The target was a DUF3793 family protein from Anaerocolumna.

Target sequence: MCNDIFSMRGDKITSYVVFILANSCMPTLLKIKPATLVNFQKKYIENTNHFFIVLNKESEQFQCSYEILYEDNRAYFIILYQTKLLRDVLNRFCENDILIRSGYLPGGDNFNKNLINLKKRFQNFKNGNSVEFPHEVGIFLGYPILDVEEFIKNNGENYILCGYWKVYHKAEEAGKTFDQFRKLREDAVKLYFSGRDLKEITSTL

Starting minibinder: MKEIFEFFIEMFKDEIEIFDEEDNKNIDIRIAIRNSIGAAESLISFINEKGLDDEEYKEFIEEFEELREELKEFLKK

Co-folded model of the target and the binder:
């Protein structure tokens, strides 16, 4: 029988945050990918201060940080990331034309400036000050660089497989990664509905 | 207990309204759509694995399947 998981967790905001993190962020929480994008609907956030207290607590226990890329009247759009992994990815590709043309700076000292730049580019797109979506975010998410390059070149068309990202190269390898991420999500959500908190979920997986 | 599944059905319907207003080529929107598909799939799997098979649970599975298919159509555009 399914338990009343909201009763078992003590409050609705904690239950909501833990669900979204379990459902969407397990590869990042488990240090498999550098970052993930998530949204939190404001309809289910009745106390904004409590929401950020909970989100901070849940993120910090897994060495994750987050940045609000933008928000509107319905949702917060957030990048959750492992700082070390994200620094490594940005350093690895710091001289790639995608990042340079989009205003990103090489060097580990510029990590925070590069996060601010990503946030600015999302906000400019969402408020109508730019027509260009910041597709370079795929690099932040740990997508294969060739797939990010081909996505931009082809305006998102002519891919050979579509899963967590649009694949242009090595579809068999990408498929295995998609299967891994799907299994992590399925296992995490099942544990969540069985009454486990996020620490228990990650320890089991 | 069944109230929890009704909550998620409402949440997915609210998300569909958001996605309908957005460009599905944008990575943030595509990720949000895929997260919702994944949640629906996991809820279906959970109901089946626990052997929750009375008529109301069968109706929940049908609703999650319909929402999953609608969400998949957003990804094709």
């Amino acid at each position: 029988m399914c338990n009343d998981i909201f009763s078992m967790r003590g409050d609705k905001i904690t239950s909501y945050v833990v669900f979204i993190l379990a459902n969407s962020c397990m590869p990042t929480l488990l240090k498999i990918k550098p970052a993930t994008l998530v949204n939190f609907q404001k309809k289910y956030i009745e106390n904004t201060n409590h929401f950020f207290i909970v989100l901070n607590k849940e993120s910090e226990q897994f060495q994750c940080s987050y940045e609000i890329l933008y928000e509107d009247n319905r949702a917060y759009f957030i990048i959750l990331y492992q700082t070390k992994l994200l620094r490594d990815v940005l350093n690895r590709f710091c001289e790639n034309d995608i990042l340079i043309r989009s205003g990103y700076l090489p060097g580990g000292d510029n990590f925070n400036k590069n996060l601010i730049n990503l946030k600015k580019r999302f906000q400019n797109f969402k408020n109508g000050n730019s027509v260009e979506f910041p597709h370079e975010v795929g690099i932040f998410l740990g997508y294969p660089i060739l797939d990010v390059e081909e996505f931009i070149k082809n305006n998102g068309e002519n891919y050979i497989l579509c899963g967590y990202w649009k694949v242009y190269h090595k579809a068999e390898e990408a498929g295995k990664t998609f299967d891994q991420f799907r299994k992590l999500r399925e296992d995490a959500v099942k544990l969540y509905f069985s009454g486990r908190d996020l620490k228990e979920i990650t320890s089991t997986l | 207990m069944k109230e929890i599944f009704e909550f998620f059905i409402e949440m997915f319907k609210d998300e569909i309204e958001i996605f309908d207003e957005e460009d599905n080529k944008n990575i943030d929107i595509r990720i949000a759509i895929r997260n919702s598909i994944g949640a629906a799939e996991s809820l279906i799997s959970f109901i089946n694995e626990k052997g929750l098979d009375d008529e109301e649970y069968k109706e929940f599975i049908e609703e999650f399947e319909e929402l999953r298919e609608e969400l998949k159509e957003f990804l094709k555009k």

Every structure here, and every gain, loss or tie, was computed rather than measured.

## Design 1: A39W

Let's begin in the binder's second helix, where A39 grazed target F19, N23 and R185. By the model's reckoning, A39W bound far more weakly than the starting design, and it was dropped. The tryptophan did pack against target F19, I20 and N23, but its bulk probably crowded a closely fitting surface.

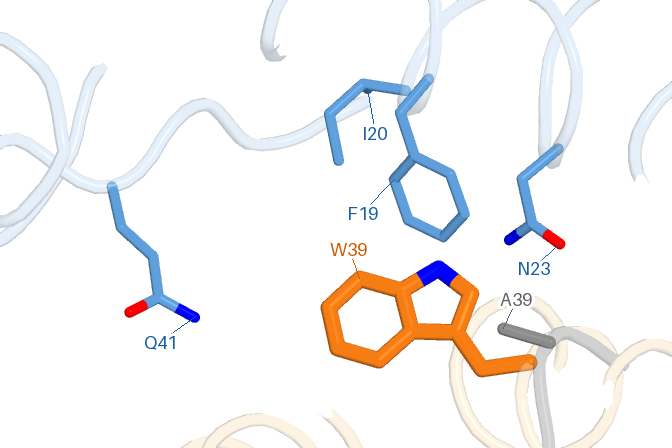
A39W near target F19, I20 and N23, with the old side chain gray, the new one orange and target residues blue. Here and below, any dashes link polar atoms that lie close in one sampled model; the discussion ignores those that don't recur across predictions.

## Design 2: I27E, F46Q, E49D

On the same helix, I27 touched target F133 and V137, F46 lay against K190 and F193, and E49 paired with K190. The predicted verdict on I27E, F46Q and E49D was a tie, so the starting design stayed. E27 kept its packing and hydrogen-bonded to target Y143, Q46 held only F193, and D49 preserved the salt bridge. Gains and losses may have cancelled.

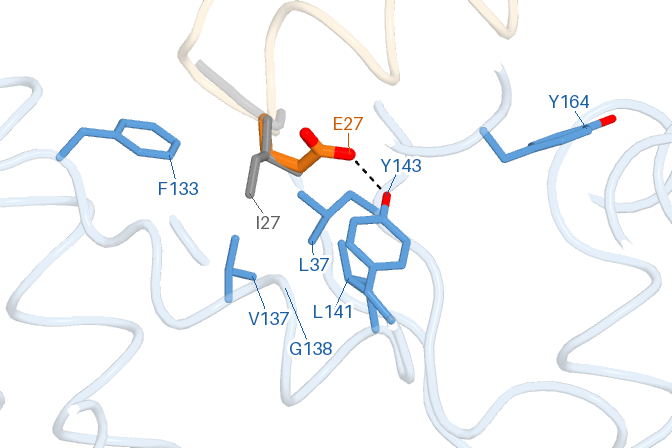
I27E near target F133, V137 and Y143.

## Design 3: I4L, D28E, R34Q

Binder I4, in the first helix, covered target D4, I5, F6 and F193. D28 contacted target Y70, F122, K126 and F133, while R34 met G163. Honestly, I4L, D28E and R34Q together looked like a step backward in the prediction, and we left them behind. L4 lost target D4 and I5, E28 kept K126 but traded its other partners for F77, and Q34 retained only its backbone hydrogen bond. Thinner packing could explain it.

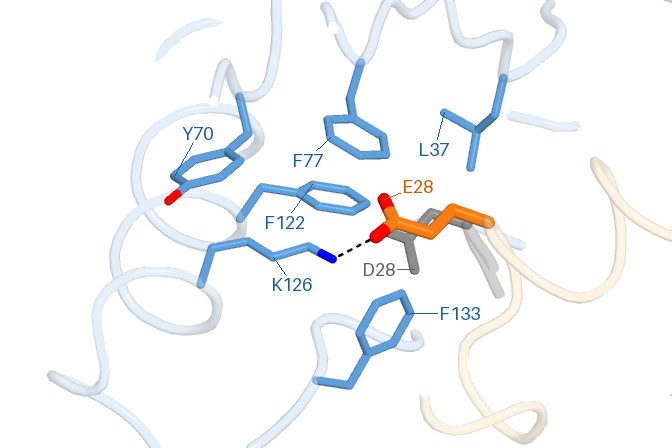
D28E near target F77, F122, K126 and F133.

## Design 4: L43I

Binder L43, in the second helix, rested on target F193. With L43I, affinity was expected to rise, and this became the best design so far. Isoleucine touched the same ring, but binder F5, F8 and M11 gained contacts with target F193, Y192 and Y16, respectively. Perhaps the different branching let the first helix settle more snugly.

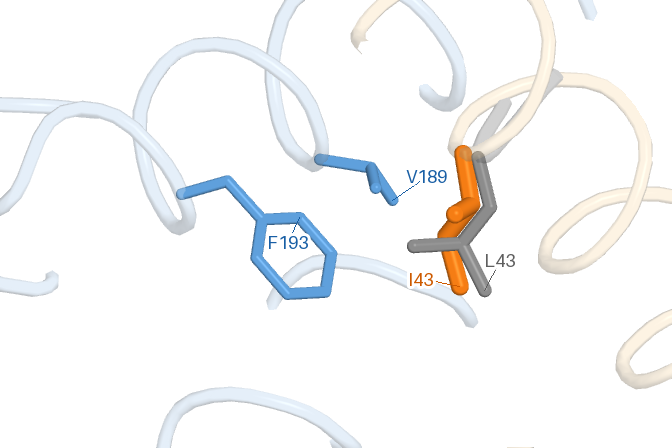
L43I near target V189 and F193.

## Design 5: D28V

Binder D28 now packed against target F122 and F133 and formed a salt bridge with K126. The model judged D28V a weaker binder than the best design so far, so aspartate stayed. Valine touched target F77 and F122 but gave up K126 and F133. Since the earlier glutamate also lost F133, fit may have mattered alongside charge.

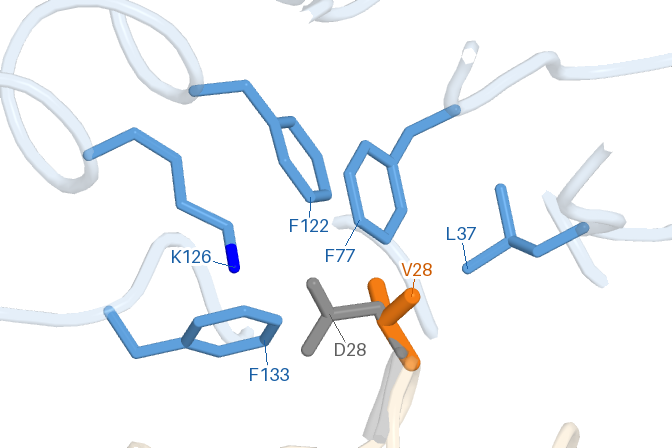
D28V near target F77, F122, K126 and F133.

## Design 6: S42N

Further along that helix, S42 sat against target E186 and V189. For S42N, the computed comparison read far worse, and serine remained. Asparagine touched only V189, and binder S45 lost its hydrogen bond to target K190. There was probably little room for a larger side chain against this target helix.

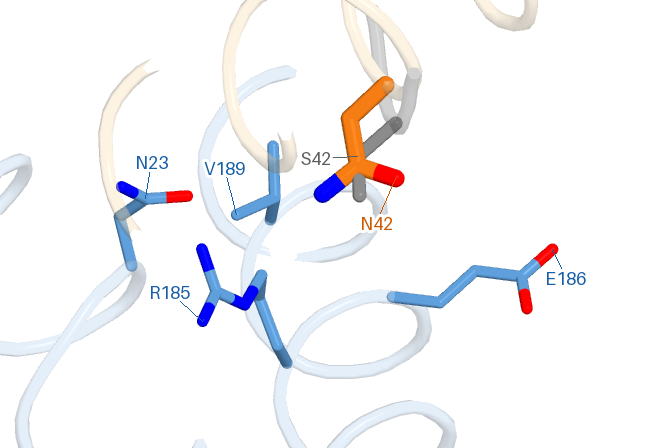
S42N near target E186 and V189.

## Design 7: I31M

Binder I31, also in the second helix, packed on L37 in a target strand. Frankly, I31M looked like a wash in the model, and it was not kept. Methionine made the same contact, suggesting that either hydrophobic shape could cover this leucine.

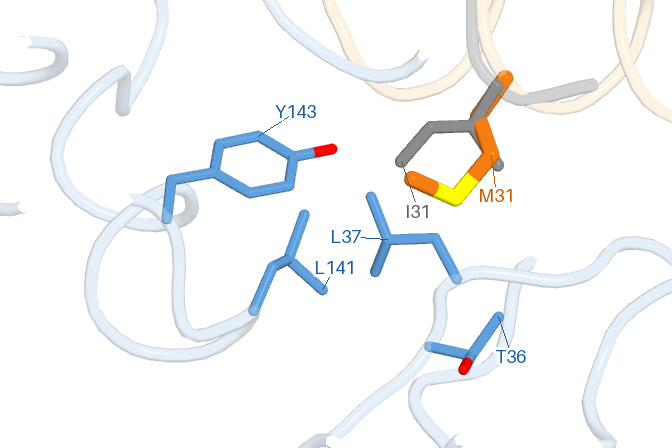
I31M near target L37.

## Design 8: G38Y, S42D, S45Q

Binder G38 brushed target N23 and R185, S42 touched E186 and V189, and S45 hydrogen-bonded to E186 and K190. With G38Y, S42D and S45Q, predicted affinity fell sharply, and all were discarded. Y38 reached target R182 and R185, while D42 paired with R185 but sat beside the negative E186. Q45 lost the hydrogen bonds. Crowding and repulsion were plausible causes, though we cannot blame any single replacement.

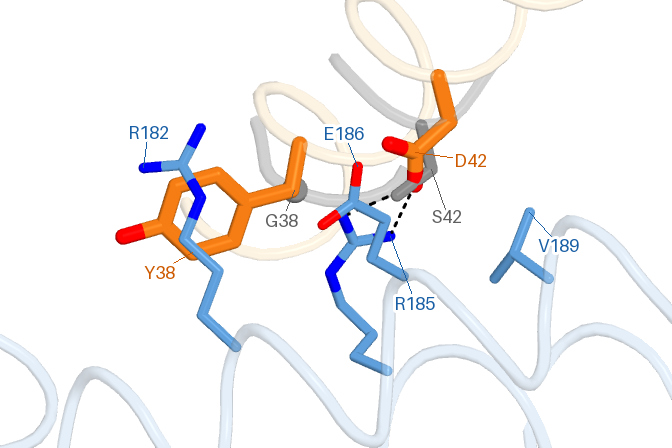
S42D and G38Y near target R182, R185, E186 and V189.

## Design 9: M1F

At the binder's tip, M1 hardly reached target F193. As the model saw it, M1F bound about as well as the best design so far, which stayed in place. Phenylalanine made equally little contact, so its ring apparently had little to offer here.

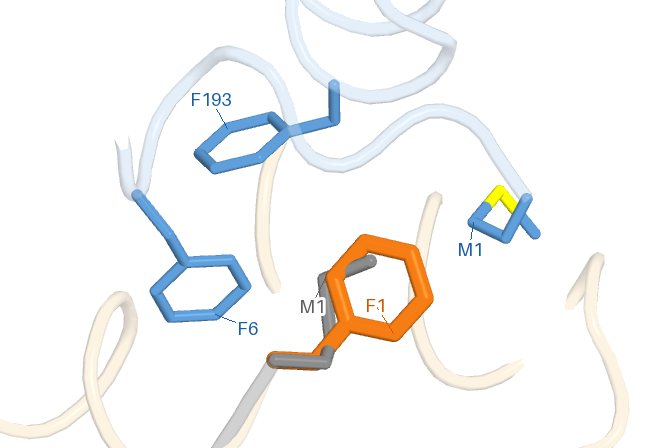
M1F near target F6 and F193.

## Design 10: F5R, F8L, E10L

In the first helix, F5 touched target F193, F8 nestled against F19, Y192 and F193, and E10 paired with K43. The computed result for F5R, F8L and E10L was far worse, and they were rejected. The model could not place this binder reliably, so we had no new contacts to read. Removing aromatic packing and a charge pair together may have undermined the helix's grip.

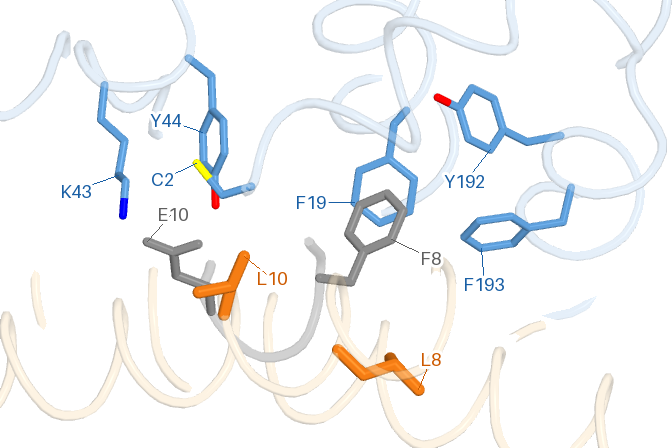
F8L and E10L near target F19, K43, Y192 and F193.

## Design 11: D14P, E15Y, E17P

Later in that helix, D14 bonded to target K43 and Y44, E15 to Q41, and the backbone of E17 to R74. Candidly, D14P, E15Y and E17P looked like a setback in the prediction, and none was retained. The binder shifted, P14 merely skimmed target R74, and Y15 and P17 found no stable partners. Proline lacks a backbone hydrogen-bond donor, so helix distortion may have compounded the lost bonds.

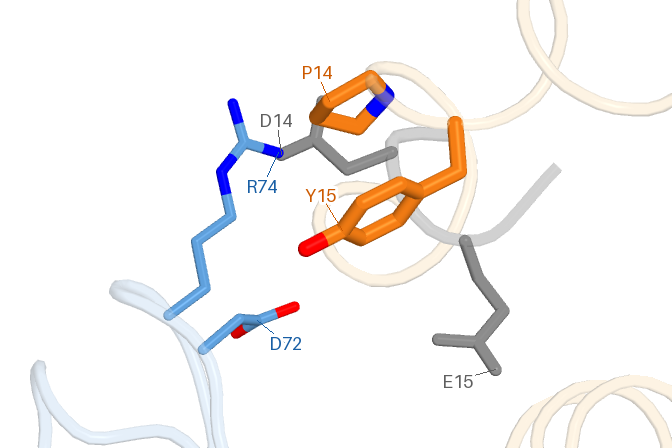
D14P and E15Y near target D72 and R74, with the old binder laid onto the new pose.

## Design 12: I18E, N26I, K50N

Binder I18 leaned on target Q41 and R74, loop residue N26 touched F133, and K50 grazed S194. A binder carrying I18E, N26I and K50N was expected to lose much affinity, so we kept the best design so far. E18 scarcely met target R74, I26 only brushed K126, and N50 had no steady partner. Lost packing seemed a likely cause, and an acid near arginine did not guarantee a salt bridge.

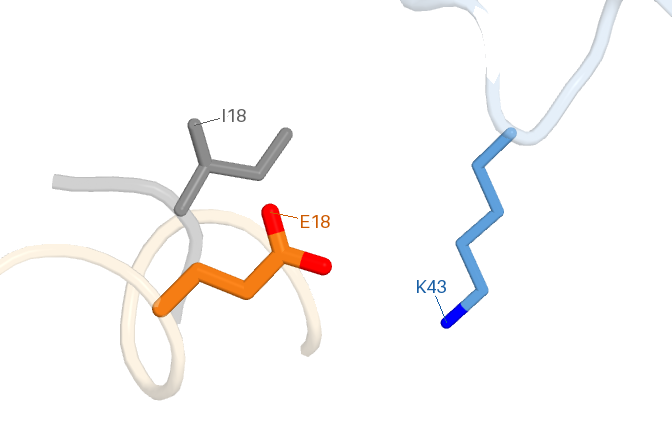
I18E near target K43, with the old binder laid onto the new pose.

## Design 13: I27S

Back at the start of the second helix, I27 covered target F133 and V137. By the model's estimate, I27S was probably a weaker binder, and isoleucine stayed. Serine barely reached F133. It may simply have been too short, since the longer glutamate had maintained the packing.

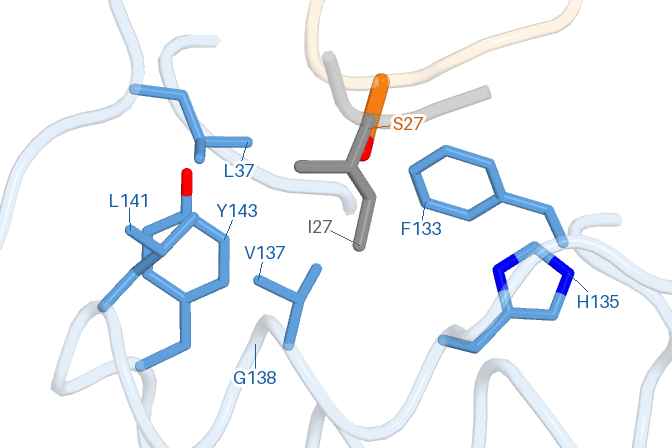
I27S near target F133 and V137.

## Design 14: E15S, N35D, E49D

Binder E15 hydrogen-bonded to target Q41, N35 to N23, S24 and R185, and E49 paired with K190. The prediction for E15S, N35D and E49D came back better, making this the best design so far. S15 and D49 kept those partners, while D35 held N23 and S24 and formed a salt bridge with R185. That charge pair was an appealing explanation, but N35D was never tested alone.

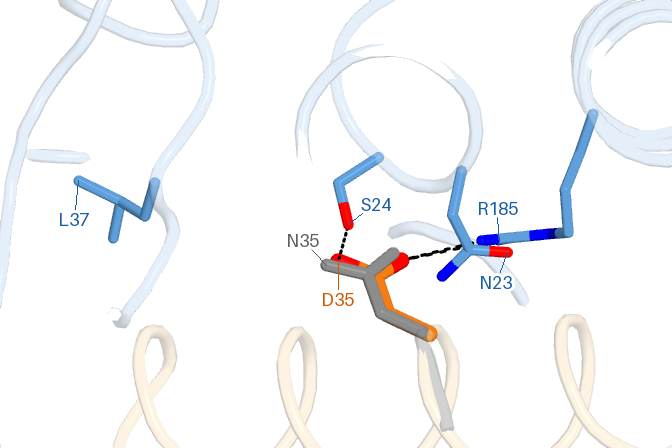
N35D near target N23, S24 and R185.

## Design 15: S15E, N26D, I27M

Binder S15 bonded to target Q41, N26 lay against F125 and F133, and I27 touched F133, H135 and V137. In truth, S15E, N26D and I27M looked like a draw in the model, and they were not carried forward. E15 barely met target Q41, D26 kept its packing, and M27 held F133 and V137. The tie hinted that serine at binder position 15 was not essential.

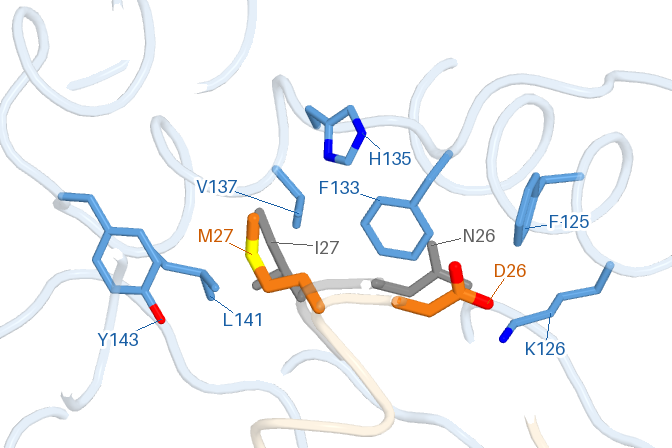
I27M and N26D near target F125, F133 and V137.

## What the target wants

The best overall was design 14, carrying E15S, N35D, L43I and E49D, and it was predicted to bind far better than the start.

Final binder: MKEIFEFFIEMFKDSIEIFDEEDNKNIDIRIAIRDSIGAAESIISFINDKGLDDEEYKEFIEEFEELREELKEFLKK

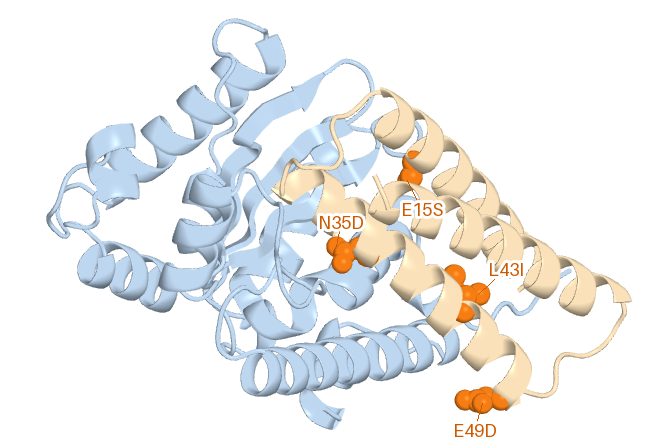
The final complex, with the target pale blue, the binder pale orange and side chains differing from the start as orange spheres.

So what did the predictions favor? They favored hydrophobic cover around target F19, Y192 and F193, supplied by binder I4, F5, F8, I43 and F46, with isoleucine preferred over leucine at 43. Binder position 27 seemed to need enough length to reach target F133 and V137, while 31 accepted isoleucine or methionine against L37.

Around that packing, the favored design set acids against the target's positive charges: binder E10 and D14 at K43, D28 at K126, D35 at R185 and D49 at K190. It also kept small side chains at binder positions 38, 39, 42 and 45, though only 39 and 42 were tested alone.

The predictions argued against enlarging those small residues or replacing binder D28. With less certainty, because the replacements came in groups, they also discouraged prolines in the first helix and giving up its aromatic residues or the packing of I18.